# Mutations in a Nanobody Against the Acetylase RimI

The target is the ribosomal protein S18 acetylase RimI from *Alicyclobacillus*, possibly one domain of it.

Target sequence: MTLTFRLATPSEAELIHAITQDAWEEYRHVAGSSSAFDETPEQIEKALTNGTFMAVLGLLDGETPVLSVRFTLTDHLYFSRLGVRSAHQGRGYARMALAWMEDFAQKRGVREIHCTVRASVPRNVYLYESMGYRKIDEQTVVKSPDVQLIVWTMAKSI

The binder is a nanobody, numbered here sequentially along its chain.

Starting nanobody: QVQLQESGGGLVQAGGSLRLSCAASGRTFNIIRMGWFRQAPGKEREFVAAVYRNSGRTYNADSVKGRFTISRDNAKNTVSLQMNSLKPEDTAVYYCAALALEDGDVTPPFYWGQGTQVTVSS

Predicted structure:
Amino acid sequence: MTLTFRLATPSEAELIHAITQDAWEEYRHVAGSSSAFDETPEQIEKALTNGTFMAVLGLLDGETPVLSVRFTLTDHLYFSRLGVRSAHQGRGYARMALAWMEDFAQKRGVREIHCTVRASVPRNVYLYESMGYRKIDEQTVVKSPDVQLIVWTMAKSI
Amino acid sequence: QVQLQESGGGLVQAGGSLRLSCAASGRTFNIIRMGWFRQAPGKEREFVAAVYRNSGRTYNADSVKGRFTISRDNAKNTVSLQMNSLKPEDTAVYYCAALALEDGDVTPPFYWGQGTQVTVSS
Repeated sequence: MTLTFRLATPSEAELIHAITQDAWEEYRHVAGSSSAFDETPEQIEKALTNGTFMAVLGLLDGETPVLSVRFTLTDHLYFSRLGVRSAHQGRGYARMALAWMEDFAQKRGVREIHCTVRASVPRNVYLYESMGYRKIDEQTVVKSPDVQLIVWTMAKSI
Repeated sequence: QVQLQESGGGLVQAGGSLRLSCAASGRTFNIIRMGWFRQAPGKEREFVAAVYRNSGRTYNADSVKGRFTISRDNAKNTVSLQMNSLKPEDTAVYYCAALALEDGDVTPPFYWGQGTQVTVSS
């Protein structure tokens, strides 16, 4: 099986939504949960149409969408919501997507890639560090009076 | 939602200086980065400078390095751009931009001001 990547179109918003919901299911009952559960396909379609963000799909054998990631491209490539469907996790697909986005950014003259990560999710921090990302900023996000998340901004020069 | 209001634009002679300011309002506690982009007539919008809110880490486009200095006042939710040694090539509409974090796992939308004109006469 071969994983390939391409930019998503607005008409693929349902696919992106389905991948995100599947990949985020582990967060549904964690304190603070995620705004991903409030997102609709219509919101994704509008954002892709209006250029609020772009998205990448990862496709097995050119047909089966198993991964998506959202990004913006300004002075940096800024990505978020890198998700792999649960049945396909643990196979290095996220690492392959990161490599693809680095190449995509480089070809467009972008010098850095930035992302955000919850400090409380060490596997994601480890993934980004292993790819050469370093913490450059930190912010506390207050979800409710009793729930706070520490969010790191991580960056890699390319 | 974040709203941005620029001020400080105007007409200046080459070699002169201007200071732009941008005030953020609304859900400003979610802002992680503020900065400036510019757009000359018939050109694509280009990056000028930015600063991360908490670390103070700054970025400058090569074309303005050594001439422009970005600074922040987190208490007032403002960012300023000191522009020295201005050249006619710096003539553009300057837009304030903010990167805001909604949930820690969502692509932050860029918010944009309406722009302020900077004109550098030779």

Nobody has measured binding here: the structures and the effects of mutations are all computed by a structure prediction model.

## Trial 1: Tyr52Leu and Asp103Ser

Tyr52, in CDR2 of the binder, hydrogen-bonds to the target's His114 and packs against His114, Ile136, Asp137 and Thr153. Asp103, in CDR3, rests on the target's Ser35. With both replaced, the modelled interaction gets much weaker, and the parent sequence stays as it was. The model no longer places the binder with confidence, so no new contacts can be read. Leucine has neither the aromatic ring nor the hydroxyl of tyrosine, which probably matters, but the pair cannot be separated.

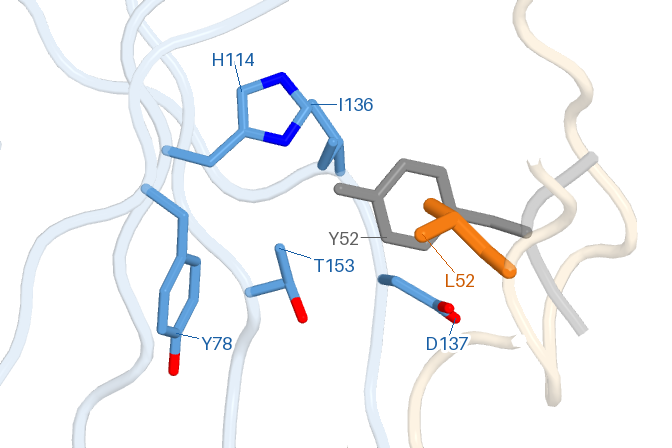
Tyr52Leu in close-up, with the old side chain in gray, the new one in orange and the target's Tyr78, His114, Ile136, Asp137 and Thr153 in blue. Dashes in these pictures mark polar contacts in a single prediction; the discussion ignores those that don't recur across predictions.

## Trial 2: Asn30His and Leu101Phe

Asn30, in CDR1, only grazes the target's Gln139. Leu101, in CDR3, packs against Thr116, Val141 and Val151 of the target. The double mutation makes the modelled interaction much weaker and is not kept. Again the predicted placement is too uncertain to show what the new residues touch. Phenylalanine may be too large for the place leucine fills, though His30 could also contribute.

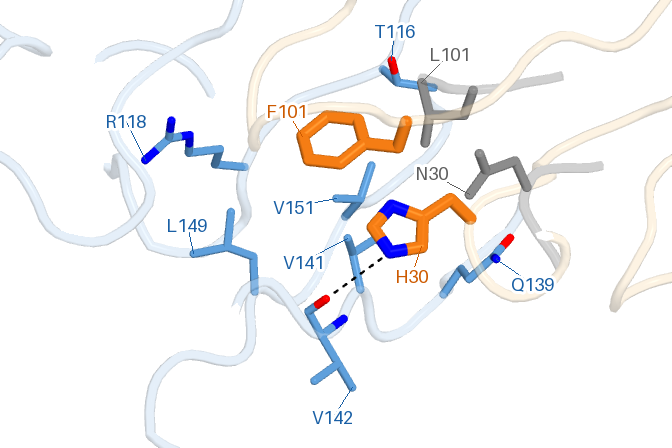
Leu101Phe and Asn30His, with the target's Thr116, Arg118, Gln139, Val141, Val142, Leu149 and Val151.

## Trial 3: Pro108Val

Pro108, in CDR3, packs against the target's Tyr78. Changed to valine, it gives a weaker modelled interaction, and the parent sequence is retained. Val108 makes no lasting contact with the target, so the likely cost is the lost contact with Tyr78.

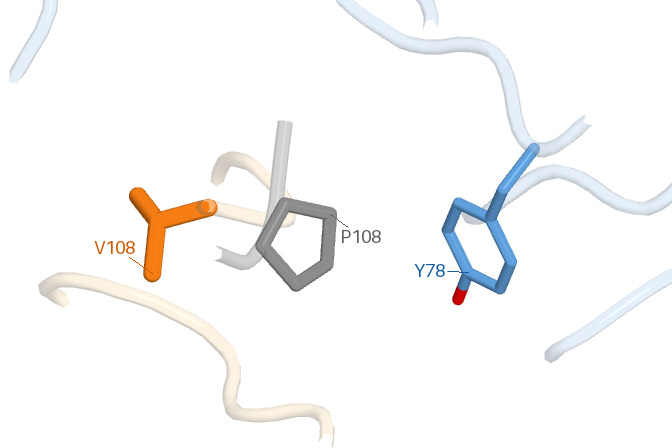
Pro108Val, with the target's Tyr78.

## Trial 4: Ile32Gln and Thr107Leu

Ile32, in CDR1, packs on the target's Gln139. Thr107, in CDR3, packs on Phe53 and hydrogen-bonds to Ser80. The modelled interaction stays about as strong with both mutations, and they are not carried forward. Gln32 now hydrogen-bonds to the target's Tyr78 and Thr153, while Leu107 spreads over Phe53, Arg70, Phe71, Tyr78, Phe79 and Ser80 and keeps a hydrogen bond to Ser80 through its backbone. Gains in contact seem to be offset by losses, such as the packing of Ile32 on Gln139.

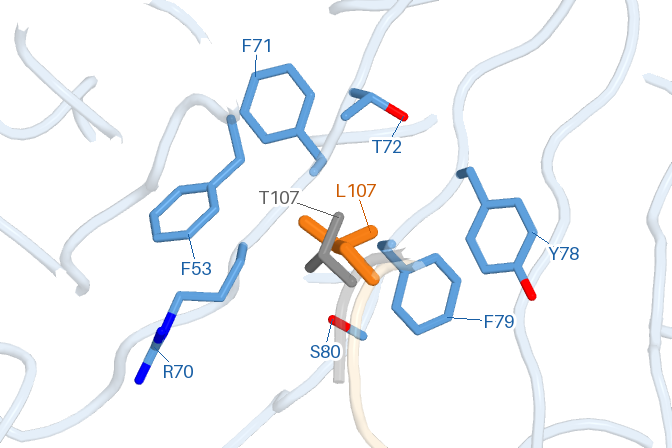
Thr107Leu, with the target's Phe53, Arg70, Phe71, Thr72, Tyr78, Phe79 and Ser80.

## Trial 5: Arg53Ser and Gly104Tyr

Arg53, in CDR2, lightly touches the target's Asp137, and Gly104, in CDR3, lightly touches Val151. Together the two mutations make the modelled interaction stronger, and both enter the parent sequence. Tyr104 packs on the target's Ser34, Arg118, Leu149 and Val151, and hydrogen-bonds to Arg118 with its side chain and to Thr116 with its backbone. Ser53 still makes only light contact, with Asp137 and Gln139. The likeliest source of the gain is the large side chain placed where glycine has none, but the trial does not isolate it. Some contacts are lost elsewhere, including the hydrogen bond from Tyr59 to Glu112.

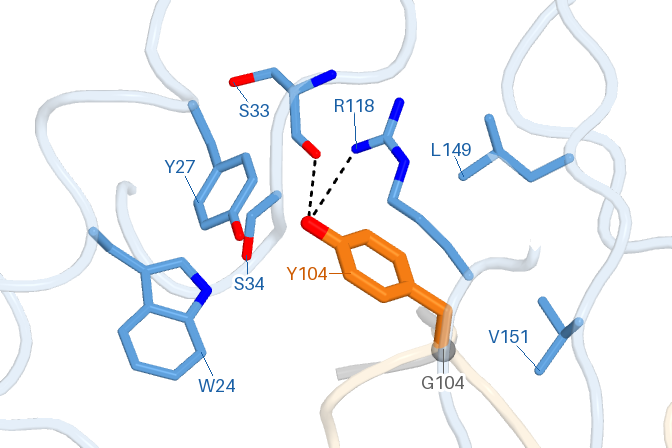
Gly104Tyr, with the target's Trp24, Tyr27, Ser33, Ser34, Arg118, Leu149 and Val151.

## Trial 6: Ile31Glu

Ile31, in CDR1, just brushes the target's Gln139. Glutamate here makes the modelled interaction much weaker, and the parent sequence is unchanged. Glu31 does gain a backbone hydrogen bond to Gln139, and Arg33 gains one to His76, but Ile32 loses its packing on Gln139 and Leu101 its packing on Thr116. These modest shifts do not explain so large a drop.

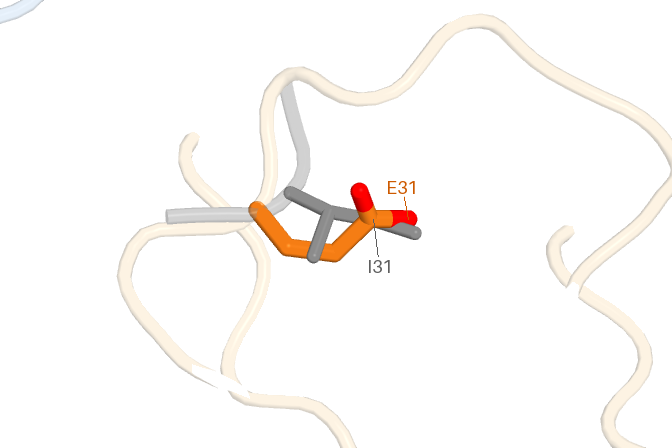
Ile31Glu, with no target residue close enough to be drawn.

## Trial 7: Tyr59Gly and Asp103Ser

Tyr59, in CDR2, packs against the target's Glu112 and His114. In the current parent, Asp103 hydrogen-bonds to Ser35 and forms a salt bridge with Lys143. The modelled interaction becomes much weaker when both are changed, and neither mutation is adopted. The model gives no reliable placement for the new residues. Glycine removes a whole aromatic side chain and serine a negative charge; either loss could be responsible.

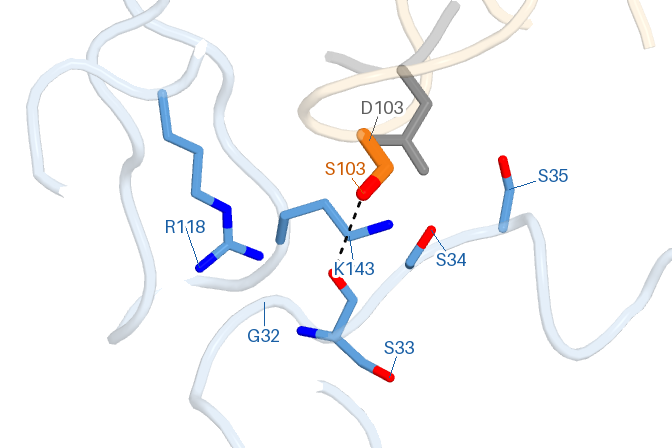
Asp103Ser, with the target's Gly32, Ser33, Ser34, Ser35, Arg118 and Lys143.

## Trial 8: Leu101Ser and Val106Ile

Leu101 now packs on the target's Thr116, while Val106, also in CDR3, has slight contact with Ser35, Tyr78, Ser80 and Arg81. The outcome is a much weaker modelled interaction, and the parent sequence stands. No trustworthy contacts emerge for either new residue. Serine is smaller and more polar than leucine, a plausible handicap at position 101, although the part played by Ile106 is unknown.

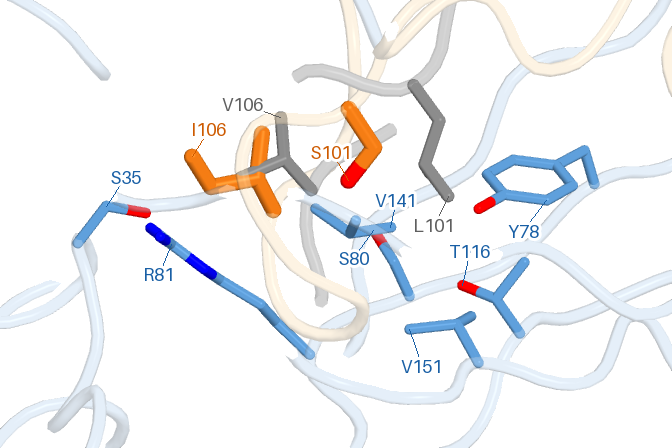
Val106Ile and Leu101Ser, with the target's Ser35, Tyr78, Ser80, Arg81, Thr116, Val141 and Val151.

## Trial 9: Leu99Tyr and Phe110His

Leu99, in CDR3, has marginal contact with the target's His76, and Phe110, in the same loop, packs on Thr74. Replacing both leaves the modelled interaction much weaker, so the parent sequence is kept. Tyr99 does pack on His76, but His110 touches Thr72 and Thr74 only lightly, and Asn54 loses its hydrogen bond to Gln139. The smaller, more polar histidine may fill phenylalanine's place poorly, though Tyr99 is not cleared of blame.

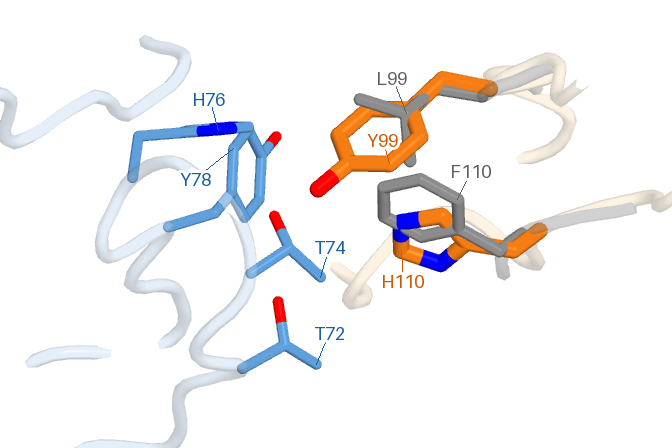
Leu99Tyr and Phe110His, with the target's Thr72, Thr74, His76 and Tyr78.

## Trial 10: Asn30Gly and Phe110Tyr

Asn30 has no lasting contact with the target in the current parent, and Phe110 packs on Thr74. This pair makes the modelled interaction weaker and is set aside. Tyr110 keeps the packing on Thr74 and adds a hydrogen bond to the target's Asp75, while Gly30 touches nothing steadily. Since contacts are gained rather than lost, they do not explain the decline.

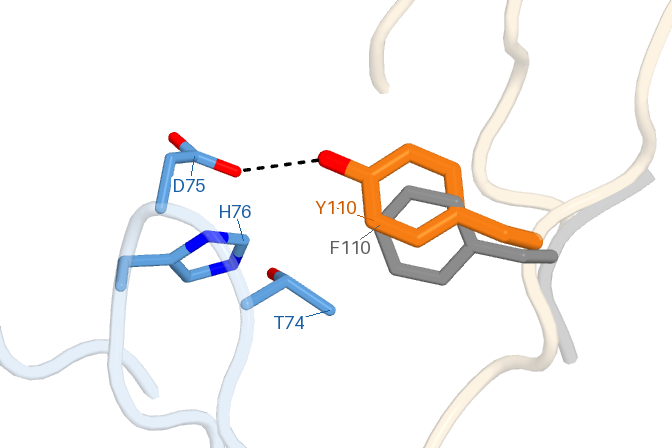
Phe110Tyr, with the target's Thr74, Asp75 and His76.

## Trial 11: Leu99Met

Leu99 still makes only marginal contact with the target's His76. As methionine, it gives a stronger modelled interaction, and the mutation joins the parent sequence. Met99 packs on both His76 and Tyr78, at the cost of Thr107's packing on Thr72. The longer, flexible side chain probably covers these two aromatic residues better.

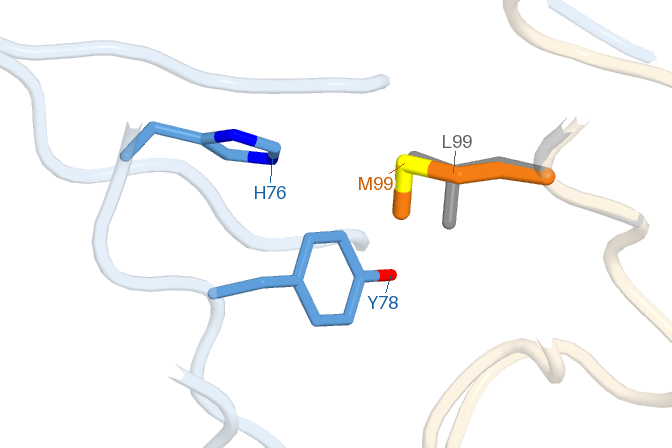
Leu99Met, with the target's His76 and Tyr78.

## Trial 12: Pro108Ala

Pro108 packs on the target's Tyr78, as before. With alanine, the modelled interaction is essentially unchanged in strength, and proline remains in the parent sequence. Ala108 forms a backbone hydrogen bond to Tyr78 in place of the packing. That exchange may be why the smaller residue is tolerated. Smaller gains and losses elsewhere include a lost hydrogen bond from Asp105 to Trp24.

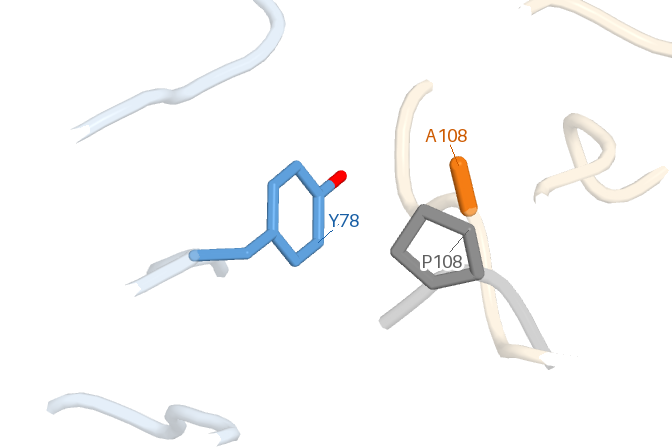
Pro108Ala, with the target's Tyr78.

## Trial 13: Tyr104Asp and Val106Asp

Tyr104, brought in earlier, packs on the target's Ser34, Arg118, Leu149 and Val151 and hydrogen-bonds to Arg118 and Thr116. Val106 is only lightly in contact with the target. Two aspartates make the modelled interaction stronger still, and both are carried forward. Asp104 forms salt bridges with Arg118 and Lys143 and keeps the backbone hydrogen bond to Thr116; Asp106 forms a salt bridge with Arg81, despite lying near the like-charged Glu39. Negative charge among these basic target residues is the probable benefit, with the two contributions unseparated.

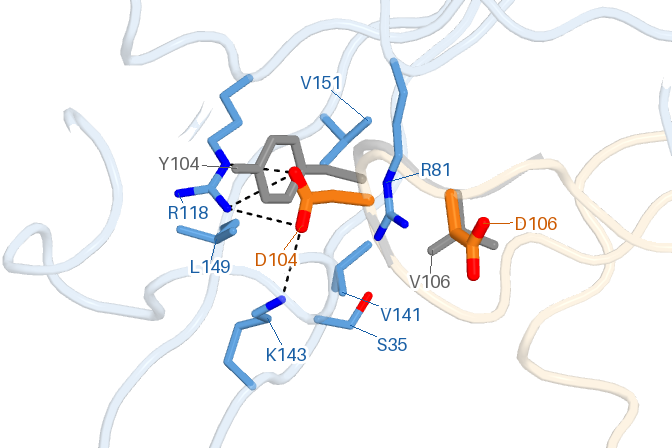
Tyr104Asp and Val106Asp, with the target's Ser35, Arg81, Arg118, Val141, Lys143, Leu149 and Val151.

## Trial 14: Ser55Arg and Leu101Asn

Ser55, in CDR2, hydrogen-bonds to the backbone of the target's Ile136 and, through its own backbone, to Asp137. Leu101 packs on Thr116. Changing both makes the modelled interaction much weaker, and the parent sequence stays. Arg55 finds no lasting contact, Asn101 barely meets Thr116, and Asn54 loses its hydrogen bond to the backbone of Glu138. Arginine is probably too bulky to replace serine's close contacts, but the polar Asn101 may share the blame.

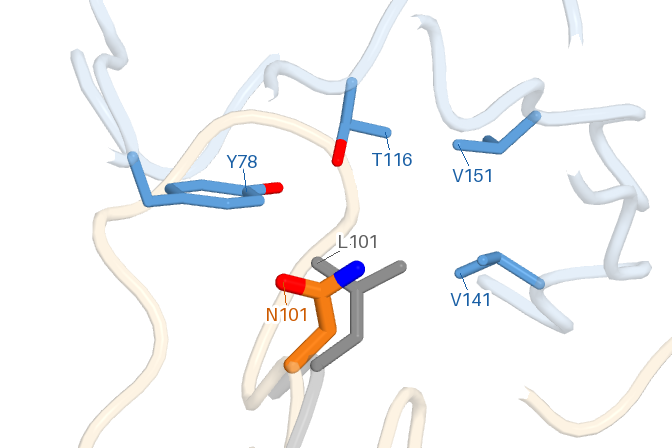
Leu101Asn, with the target's Tyr78, Thr116, Val141 and Val151.

## Trial 15: Arg33Asp and Asp105Leu

Arg33, in CDR1, forms a salt bridge with the target's Asp75 and packs on His76. Asp105, in CDR3, forms a salt bridge with Arg81, hydrogen-bonds to Trp24 and Ser34, and packs on Trp24. Losing both makes the modelled interaction much weaker, and the mutations are rejected. The new residues have no dependable predicted position. Both mutations remove a charge that is paired with an opposite one on the target, which likely hurts, in unknown shares.

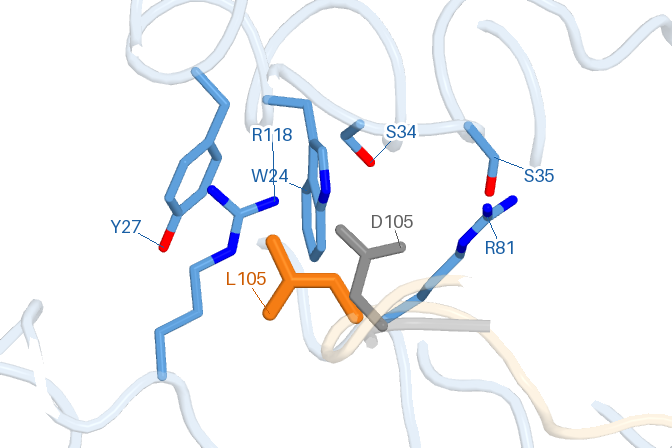
Asp105Leu, with the target's Trp24, Tyr27, Ser34, Ser35, Arg81 and Arg118.

## The Best Design

The best design is the parent sequence left by Trial 13. It differs from the start by Arg53Ser, Leu99Met, Gly104Asp and Val106Asp, and its modelled interaction is much stronger than that of the starting nanobody.

Final nanobody: QVQLQESGGGLVQAGGSLRLSCAASGRTFNIIRMGWFRQAPGKEREFVAAVYSNSGRTYNADSVKGRFTISRDNAKNTVSLQMNSLKPEDTAVYYCAAMALEDDDDTPPFYWGQGTQVTVSS

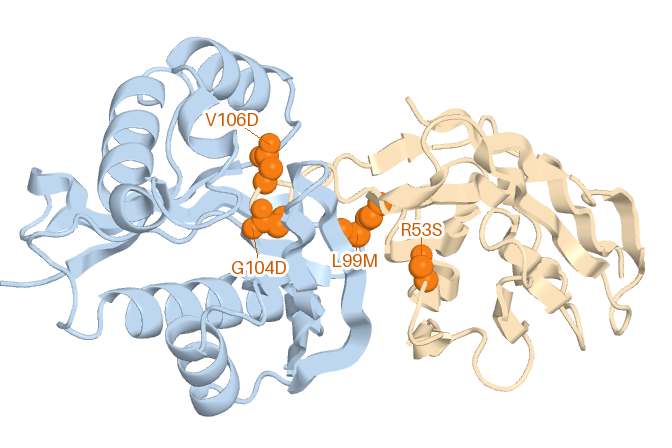
The whole final complex, with the target in pale blue, the binder in pale orange and the side chains that differ from the start as orange spheres.

## What This Target Wants from a Binder

The predictions favor acidic side chains in CDR3 facing the target's basic residues. Asp103 pairs with Lys143, Asp104 with Arg118 and Lys143, and Asp105 and Asp106 with Arg81. Replacing Asp103 or Asp105 with an uncharged residue accompanies a large predicted loss each time, though always beside another mutation. On the other side of the site the charges reverse: Arg33 meets the target's Asp75, so a positive residue is the sensible choice there.

Between these charges, CDR3 needs well-fitted, largely nonpolar side chains. Methionine at position 99 is the clearest gain, since it was tested alone. Leucine looks best at 101, where phenylalanine, serine and asparagine all coincide with large predicted losses, each in a pair. Phe110 is also best kept, with the same caution. At 108, contact with Tyr78 seems to matter: alanine keeps it and holds level, while valine loses it and weakens the prediction.

CDR2 contributes the aromatic Tyr52 and Tyr59 around His114, and the small Ser55 beside Ile136 and Asp137. The predictions advise against trimming the tyrosines or enlarging the serine, although none of these changes was tested alone. In CDR1, glutamate at position 31 is to be avoided, even though the contacts do not show why.